Biochemist: The target is a DUF7793 domain-containing protein from Micrococcales: MSEHRTPTSDARGEITGEKFRIWLRPDGVVEIAWAPHVPSGLEDARAVITAMSELTGGRAAPLLVHTTDAGPQDRAARMEFIRRQEVVAAVALVVGNPLSRMMATFFINVSRPDVPIRLFEDEVAAVAWLRGHLV

The starting antibody Fv is: VH: EVQLVESGGGLVQPGGSLKLSCAASGFTFSDYRMNWVRQAPGKGLEWVARILTKESMYDTYYADSVKDRFTISRDDSKNTAYLQMNNLKTEDTAVYYCARDYEERVASLAYWGQGTLVTVSS VL: QTVVTQEPSLTVSPGGTVTLTCGSSTGAVTLGHQPNWVQQKPGQAPRGLIGSINTRFSGTPARFSGSLLGGKAALTLSGVQPEDEAEYYCLLRLGTYFVFGGGTKLTVL

Predicted structure:
Amino acid sequence: MSEHRTPTSDARGEITGEKFRIWLRPDGVVEIAWAPHVPSGLEDARAVITAMSELTGGRAAPLLVHTTDAGPQDRAARMEFIRRQEVVAAVALVVGNPLSRMMATFFINVSRPDVPIRLFEDEVAAVAWLRGHLV
Amino acid sequence: EVQLVESGGGLVQPGGSLKLSCAASGFTFSDYRMNWVRQAPGKGLEWVARILTKESMYDTYYADSVKDRFTISRDDSKNTAYLQMNNLKTEDTAVYYCARDYEERVASLAYWGQGTLVTVSS
Amino acid sequence: QTVVTQEPSLTVSPGGTVTLTCGSSTGAVTLGHQPNWVQQKPGQAPRGLIGSINTRFSGTPARFSGSLLGGKAALTLSGVQPEDEAEYYCLLRLGTYFVFGGGTKLTVL
């Protein structure tokens, strides 16, 4: 049984935990990479929100999310992201294959977030769109 | 100097339509997000709609009270934002202001027009 | 539905100090809400005073300052002048939405 690890910050402003890596890019976009097939619960949502706030000094920032092989996210996690949606300015979901596109589309339709959110297959296009939401 | 001038207000019956204009000058209009905010007589301010820049694909957002009835748009070549209002109701009676949204990482409605009155009455 | 709450009215003497507050029904106000303060004098269009908690816009007198205080946004007027008599609105960003508070009517007596 693997141990839970608390996310840790390094001197370069990257926060690494067991389930994700998250960092603030030089262009002001926050980027998150989840471990493959890892389920997300309430404590994972809280960890991401805390990490984002630490990276940005509490300012809202655009978020780039890699969704390839994404794991399921339960209702408690979705509700926590909605409660704290002021920490993001916009979300770009980068999808790497037809399955991840279907999963991301389903997520958007079920969660109905109140922040700007779009799917992209092209990471360069995603970043360009996110830079228009720097706050 | 930054100026925003609203026009197109007037008296309209319920179910009618109006299109408001916001002519901008004194700044590079295409760099800024734009908002419409309204104020019913004797009431406070209510945010109505927001349009982003070309870099953000001109994305638009609406208050629930006007969603599917109002459409915000812009023409960067004319330095003008618009609000198309359809299926107007008496509760839409208000002074309508346009306000410039800030480019520099802050939601900031620093600069406002003088407003245009829309009256929806039988 | 998020409610943004402000004191309905406050009174202050000329030269005095007053603090207006702005709370959110969903929890503490944070920098991510980008609190703005807007002034409207009777019969006039609104004008922005302060954005992102504490950033004064051009033309905002130094006697106006913004802060976070006890989980609320706060606007403090120090050395209040008669011309500061106005209605003051707080504006919060809630995702795609902006939400105004109900406004505080400031009377200078």

Structural biologist: Every structure and change in binding here is predicted, not measured.

Biochemist: Numbering each chain sequentially, with H: for heavy and L: for light, what does H:Arg33→Tyr/H:Asp59→Trp do in the first trial?

Structural biologist: It ranks lower than the start, which remains the reference. Aromatic rings replace charged side chains in CDR-H1 and CDR-H2, but neither design is placed reliably on the target, so I cannot name a lost contact.

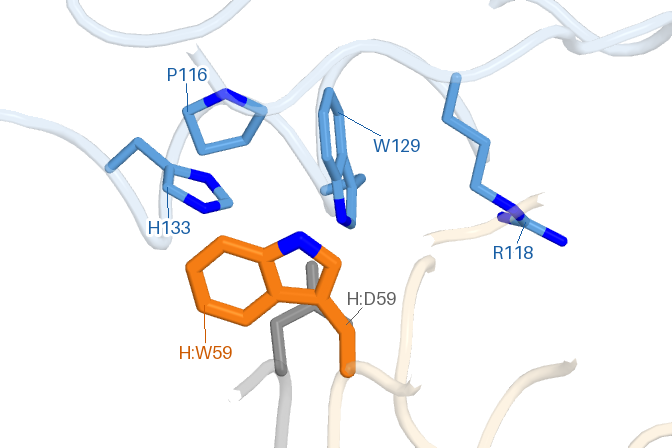
H:Asp59→Trp, with the old side chain in gray, the new one in orange, and target Pro116, Arg118, Trp129 and His133 in blue. These views use one predicted model apiece and draw its polar contacts as dashes; the description keeps to bonds found in a majority of the models.

Biochemist: And H:Arg33→Tyr alone?

Structural biologist: Predicted affinity is lower again. Arginine is preferred to tyrosine here, though the complexes are too uncertain to show why.

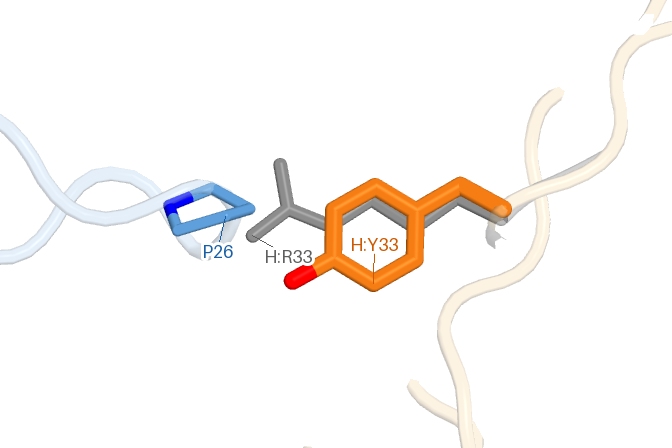
H:Arg33→Tyr with target Pro26, the old binder laid onto the new pose.

Biochemist: What about L:Leu94→Asp, in CDR-L3?

Structural biologist: It scores below the reference. A hydrophobic side chain becomes an acid, with no dependable binding geometry to explain the cost.

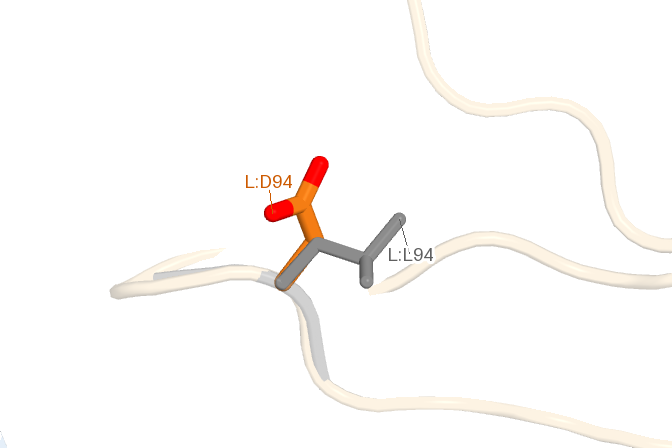
L:Leu94→Asp, the old binder laid onto the new pose, with no target residue near enough to draw.

Biochemist: How does L:Gly32→Lys/L:Leu94→Val fare?

Structural biologist: The pair is predicted to diminish binding. CDR-L1 gains a long, positive side chain and CDR-L3 a shorter hydrophobic one. The placement is still unresolved, and either substitution could be responsible.

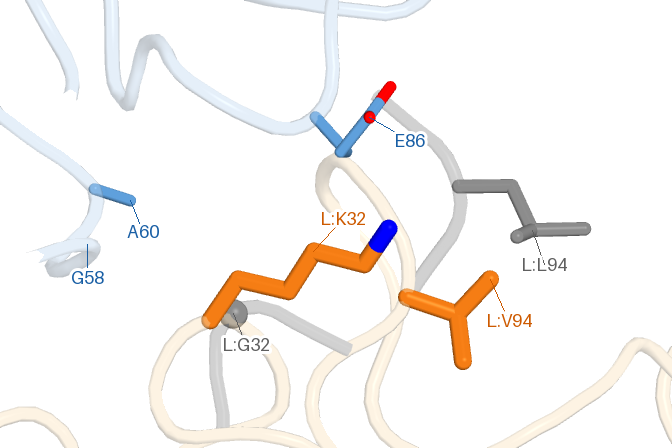
L:Gly32→Lys/L:Leu94→Val with target Gly58, Ala60 and Glu86.

Biochemist: And L:Thr30→Ser, in CDR-L1?

Structural biologist: That ranks lower, so the start is still the reference. Serine keeps the hydroxyl and drops a methyl group, but there are no trustworthy contacts to interpret.

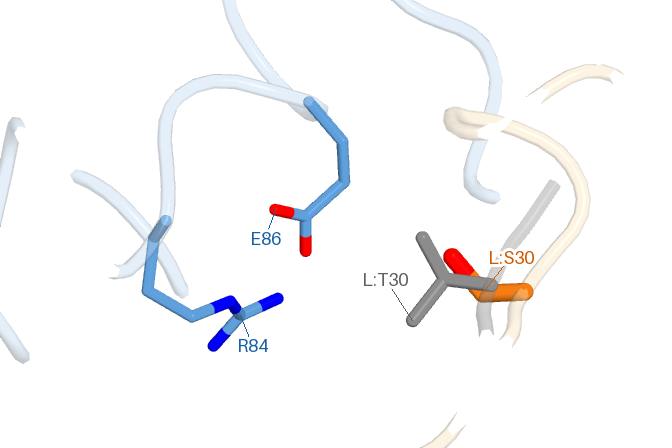
L:Thr30→Ser with target Arg84 and Glu86.

Biochemist: What happens with L:Gln34→Asn/L:Tyr97→Lys?

Structural biologist: Predicted affinity increases greatly, and both substitutions pass into the new reference. The antibody now has a well-defined position on the target. L:Asn34, a shorter amide in CDR-L1, only grazes the target's Val135, while L:Lys97, replacing a ring in CDR-L3, makes no lasting target contact. Their own contacts therefore explain little. They may help the loops settle, but I cannot separate their contributions.

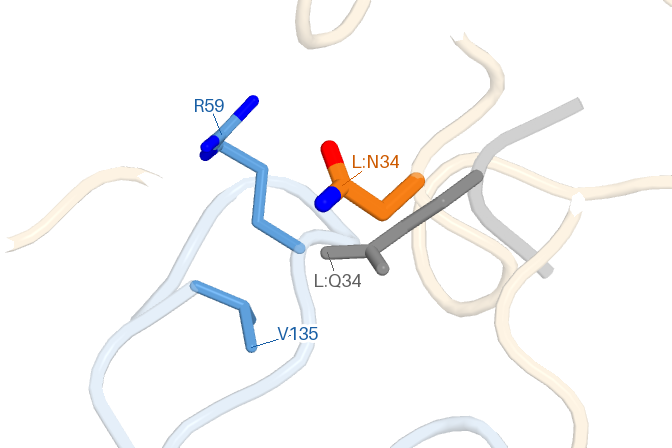
L:Gln34→Asn with target Arg59 and Val135.

Biochemist: On that background, what does L:Leu31→Asp do?

Structural biologist: It scores far below the reference. This CDR-L1 leucine rests against Gly58 and Arg59 in a target loop; with aspartate, the whole placement becomes uncertain. Despite the nearby arginine, a carboxylate may be costly to strip of water so close to that loop.

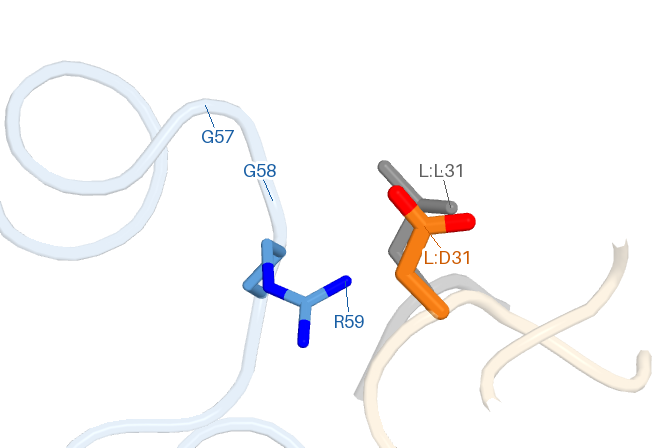
L:Leu31→Asp with target Gly57, Gly58 and Arg59.

Biochemist: And L:Arg93→Trp, in CDR-L3?

Structural biologist: Predicted affinity is much lower. The arginine donates a hydrogen bond to the backbone of the target's Glu86, whereas the tryptophan variant gives no reliable complex. A rigid indole probably cannot reproduce arginine's flexible reach.

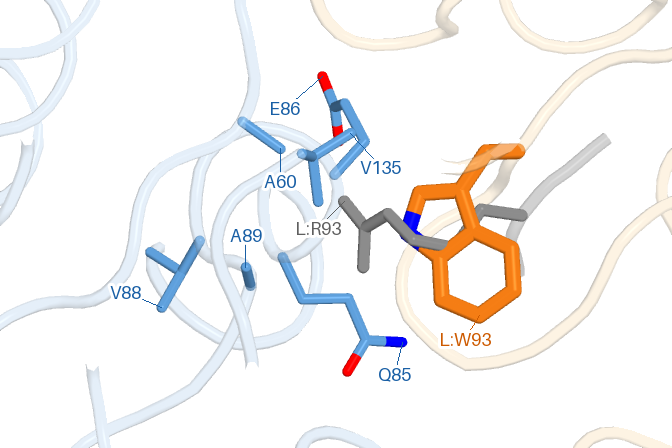
L:Arg93→Trp with target residues including Glu86, Val88 and Ala89.

Biochemist: In CDR-H2, how about H:Ser56→Asn?

Structural biologist: It is predicted to diminish binding sharply. Serine lies against Trp129 on a target helix and hydrogen-bonds to the backbone there at Trp129 and Gly132. With asparagine, the antibody no longer settles convincingly, which suggests too little room for the larger amide.

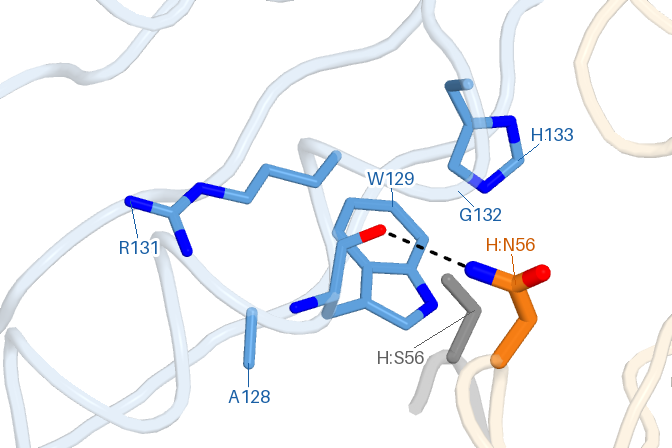
H:Ser56→Asn with target residues including Trp129 and Gly132.

Biochemist: And next door, H:Glu55→Val?

Structural biologist: That ranks lower. Glutamate packs against the target's Ala128 and forms a salt bridge with its Arg131, while valine merely brushes Ala128 and Trp129. Losing the charge pair is the likely cost.

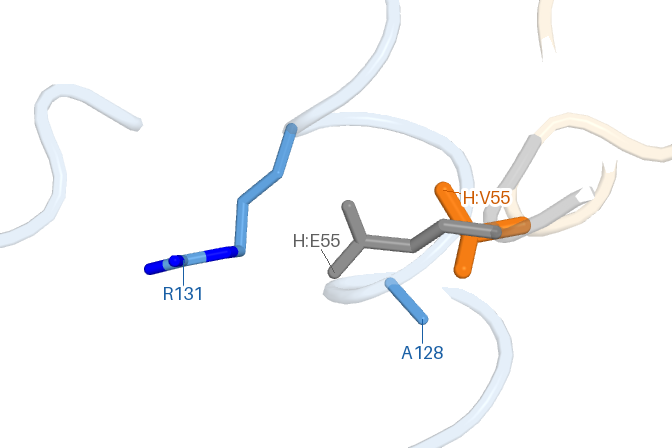
H:Glu55→Val with target Ala128 and Arg131.

Biochemist: What does H:Ser56→Ala give?

Structural biologist: Predicted affinity is higher, and this becomes the reference. Alanine gives up serine's hydrogen bonds and sits against the target's Gly132. Taken with the asparagine result, that suggests a close fit to the helix matters more here than a polar group.

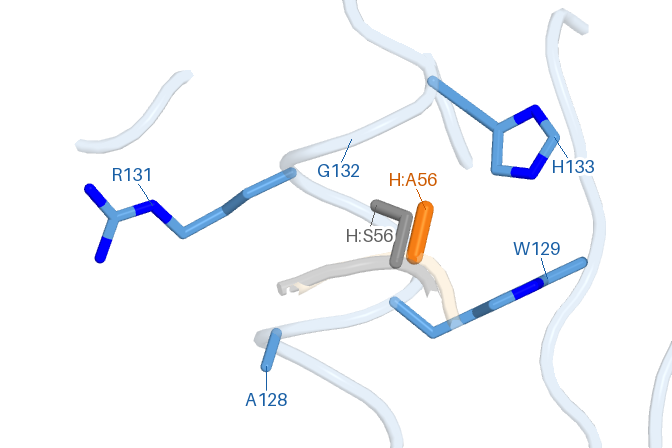
H:Ser56→Ala with target residues including Trp129 and Gly132.

Biochemist: How does L:Leu31→Gly compare?

Structural biologist: It is predicted to boost binding, so glycine joins the reference. Leucine's packing against the target's Gly58 and Arg59 gives way to faint contact with those two and Ala60, but other residues gain. L:Thr30 hydrogen-bonds to the target's Glu86, the L:Ser52 backbone hydrogen-bonds to Arg59, and L:Ile53 packs against that same arginine. Removing the side chain plausibly lets CDR-L1 and CDR-L2 fit more closely.

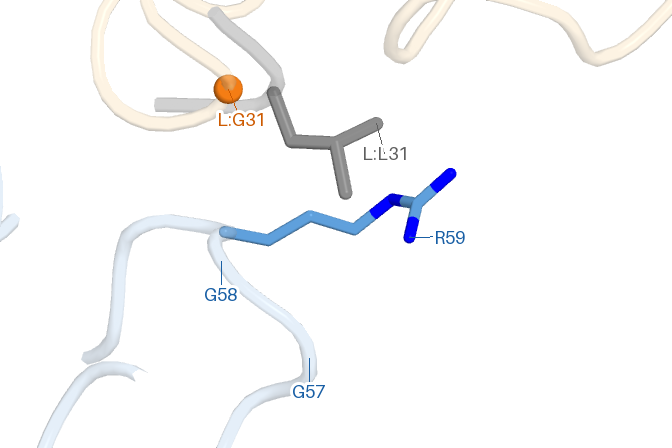
L:Leu31→Gly with target Gly57, Gly58 and Arg59.

Biochemist: What about L:Ile53→Asp/L:Thr96→Met?

Structural biologist: Predicted affinity decreases steeply. In CDR-L2, aspartate loses isoleucine's packing against the target's Arg59 and forms no stable salt bridge in return. In CDR-L3, threonine has a backbone-to-backbone hydrogen bond with the target's Asp114 and lies against Val115 and Pro116; methionine keeps only Pro116 and adds His133.

The heavy chain's contacts shift too. H:Asp59 and H:Tyr61 gain hydrogen bonds to the target's His133, the tyrosine stops packing there, and H:Tyr102 replaces H:Arg105 against Leu134. Those gains apparently fail to compensate, though neither substitution can be blamed alone.

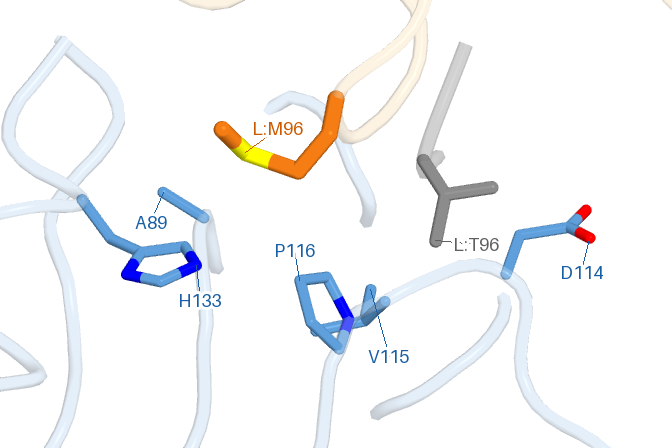
L:Thr96→Met with target residues including Asp114, Val115, Pro116 and His133.

Biochemist: And L:His33→Tyr/L:Ile53→Thr?

Structural biologist: This pair scores below the reference. Tyrosine in CDR-L1 packs against the target's Glu86 as histidine does, but the smaller, more polar threonine loses contact with Arg59. Hydrogen bonds also disappear from L:Thr30 to Glu86, and from L:Asn54 and the L:Ser52 backbone to Arg59. I suspect isoleucine supports that network, although this trial does not isolate it.

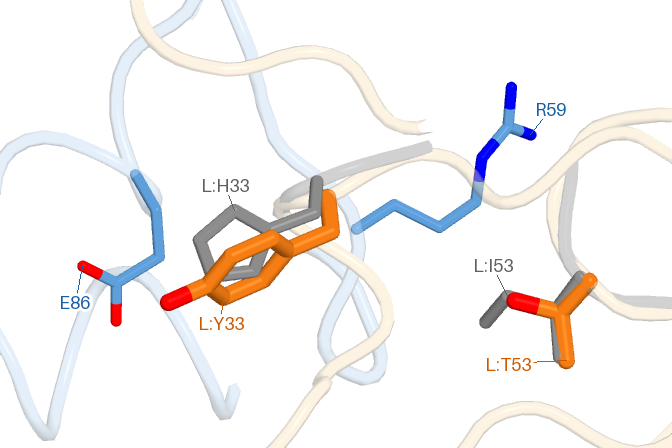
L:His33→Tyr/L:Ile53→Thr with target Arg59 and Glu86.

Biochemist: What comes of H:Leu52→Thr/H:Val106→Ser?

Structural biologist: Predicted affinity is essentially unchanged, and the reference stays. In CDR-H2, leucine's packing against the target's His133 becomes a light touch on Gly132 and His133, perhaps offset by a new hydrogen bond from H:Tyr61 to that histidine. In CDR-H3, serine skims the target's Leu134 and Val135 just as valine does.

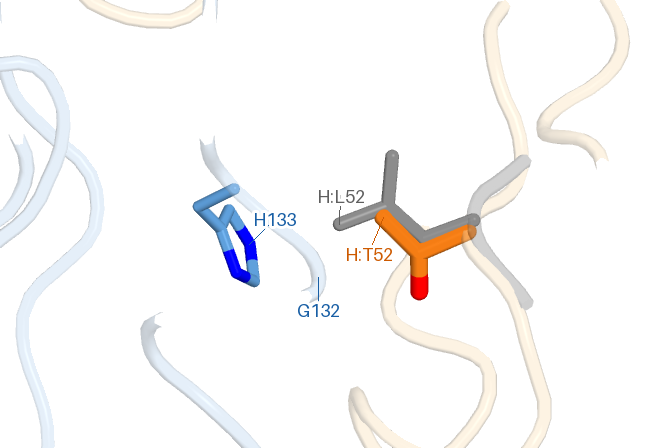
H:Leu52→Thr with target Gly132 and His133.

Biochemist: And L:Gly31→Phe?

Structural biologist: It ranks far lower. The ring packs against the target's Gly58 and Arg59, which glycine hardly reaches, and H:Arg105 gains packing against Arg131. However, L:Thr30 loses its hydrogen bond to Glu86, while Arg59 loses a hydrogen bond from L:Ser52 and its packing with L:Ile53. As with leucine, bulk here seems to buy local contact at the expense of the surrounding network.

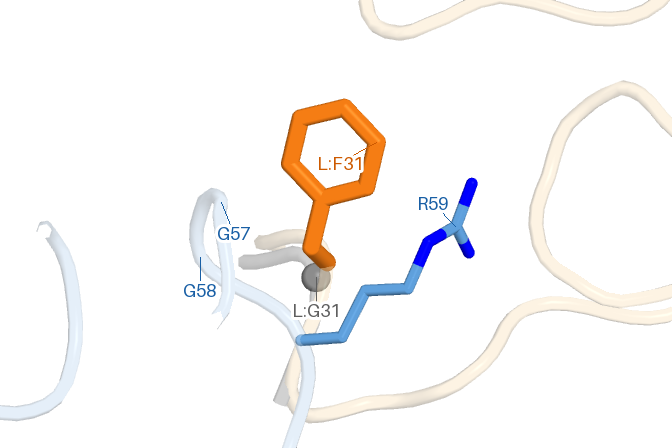
L:Gly31→Phe with target Gly57, Gly58 and Arg59.

Biochemist: Which design ranks highest overall?

Structural biologist: The one carrying H:Ser56→Ala/L:Leu31→Gly/L:Gln34→Asn/L:Tyr97→Lys, with a confidently modelled interface and far higher predicted affinity than the start: VH: EVQLVESGGGLVQPGGSLKLSCAASGFTFSDYRMNWVRQAPGKGLEWVARILTKEAMYDTYYADSVKDRFTISRDDSKNTAYLQMNNLKTEDTAVYYCARDYEERVASLAYWGQGTLVTVSS VL: QTVVTQEPSLTVSPGGTVTLTCGSSTGAVTGGHNPNWVQQKPGQAPRGLIGSINTRFSGTPARFSGSLLGGKAALTLSGVQPEDEAEYYCLLRLGTKFVFGGGTKLTVL

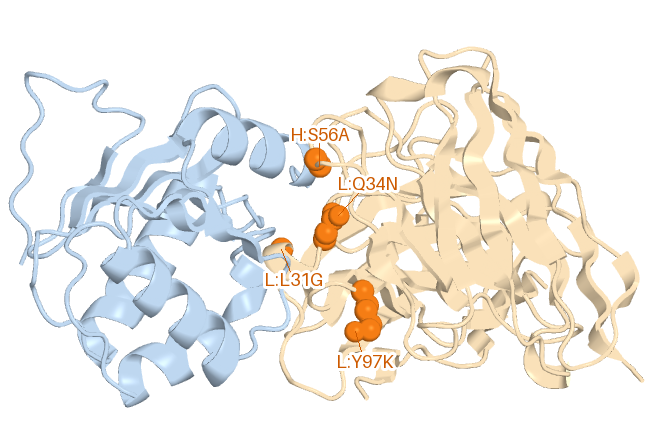
The whole final complex, with the target in pale blue, the binder in pale orange and side chains that differ from the start as orange spheres.

Biochemist: So what does this target want from a binder?

Structural biologist: The predictions favor a heavy chain fitted closely to the target's C-terminal helix and tail. That means small H:Ala56 against Gly132, acidic H:Glu55 paired with Arg131, and H:Arg33 hydrogen-bonding to the backbone of Gly132 and Leu134. In the model, H:Asp59 also forms a salt bridge with the target's Arg118, and hydrophobic H:Met57 covers Arg118, Phe120 and Trp129, though no trial isolates either.

In the light chain, they favor L:Asn34 and L:Lys97 together, with L:Arg93 reaching the target backbone at Glu86 and Val88, and L:Thr96 lying along Asp114 to Pro116. L:Gly31 appears to leave room for L:Thr30 to meet the target's Glu86, and for hydrophobic L:Ile53 and its polar neighbours to hold Arg59.

They disfavor bulk or an acid in place of L:Gly31, a larger amide in place of H:Ala56, aromatic replacements for H:Arg33 or L:Arg93, and loss of the H:Glu55 salt bridge. Nor is an acid placed near the target's Arg59 enough to raise predicted affinity.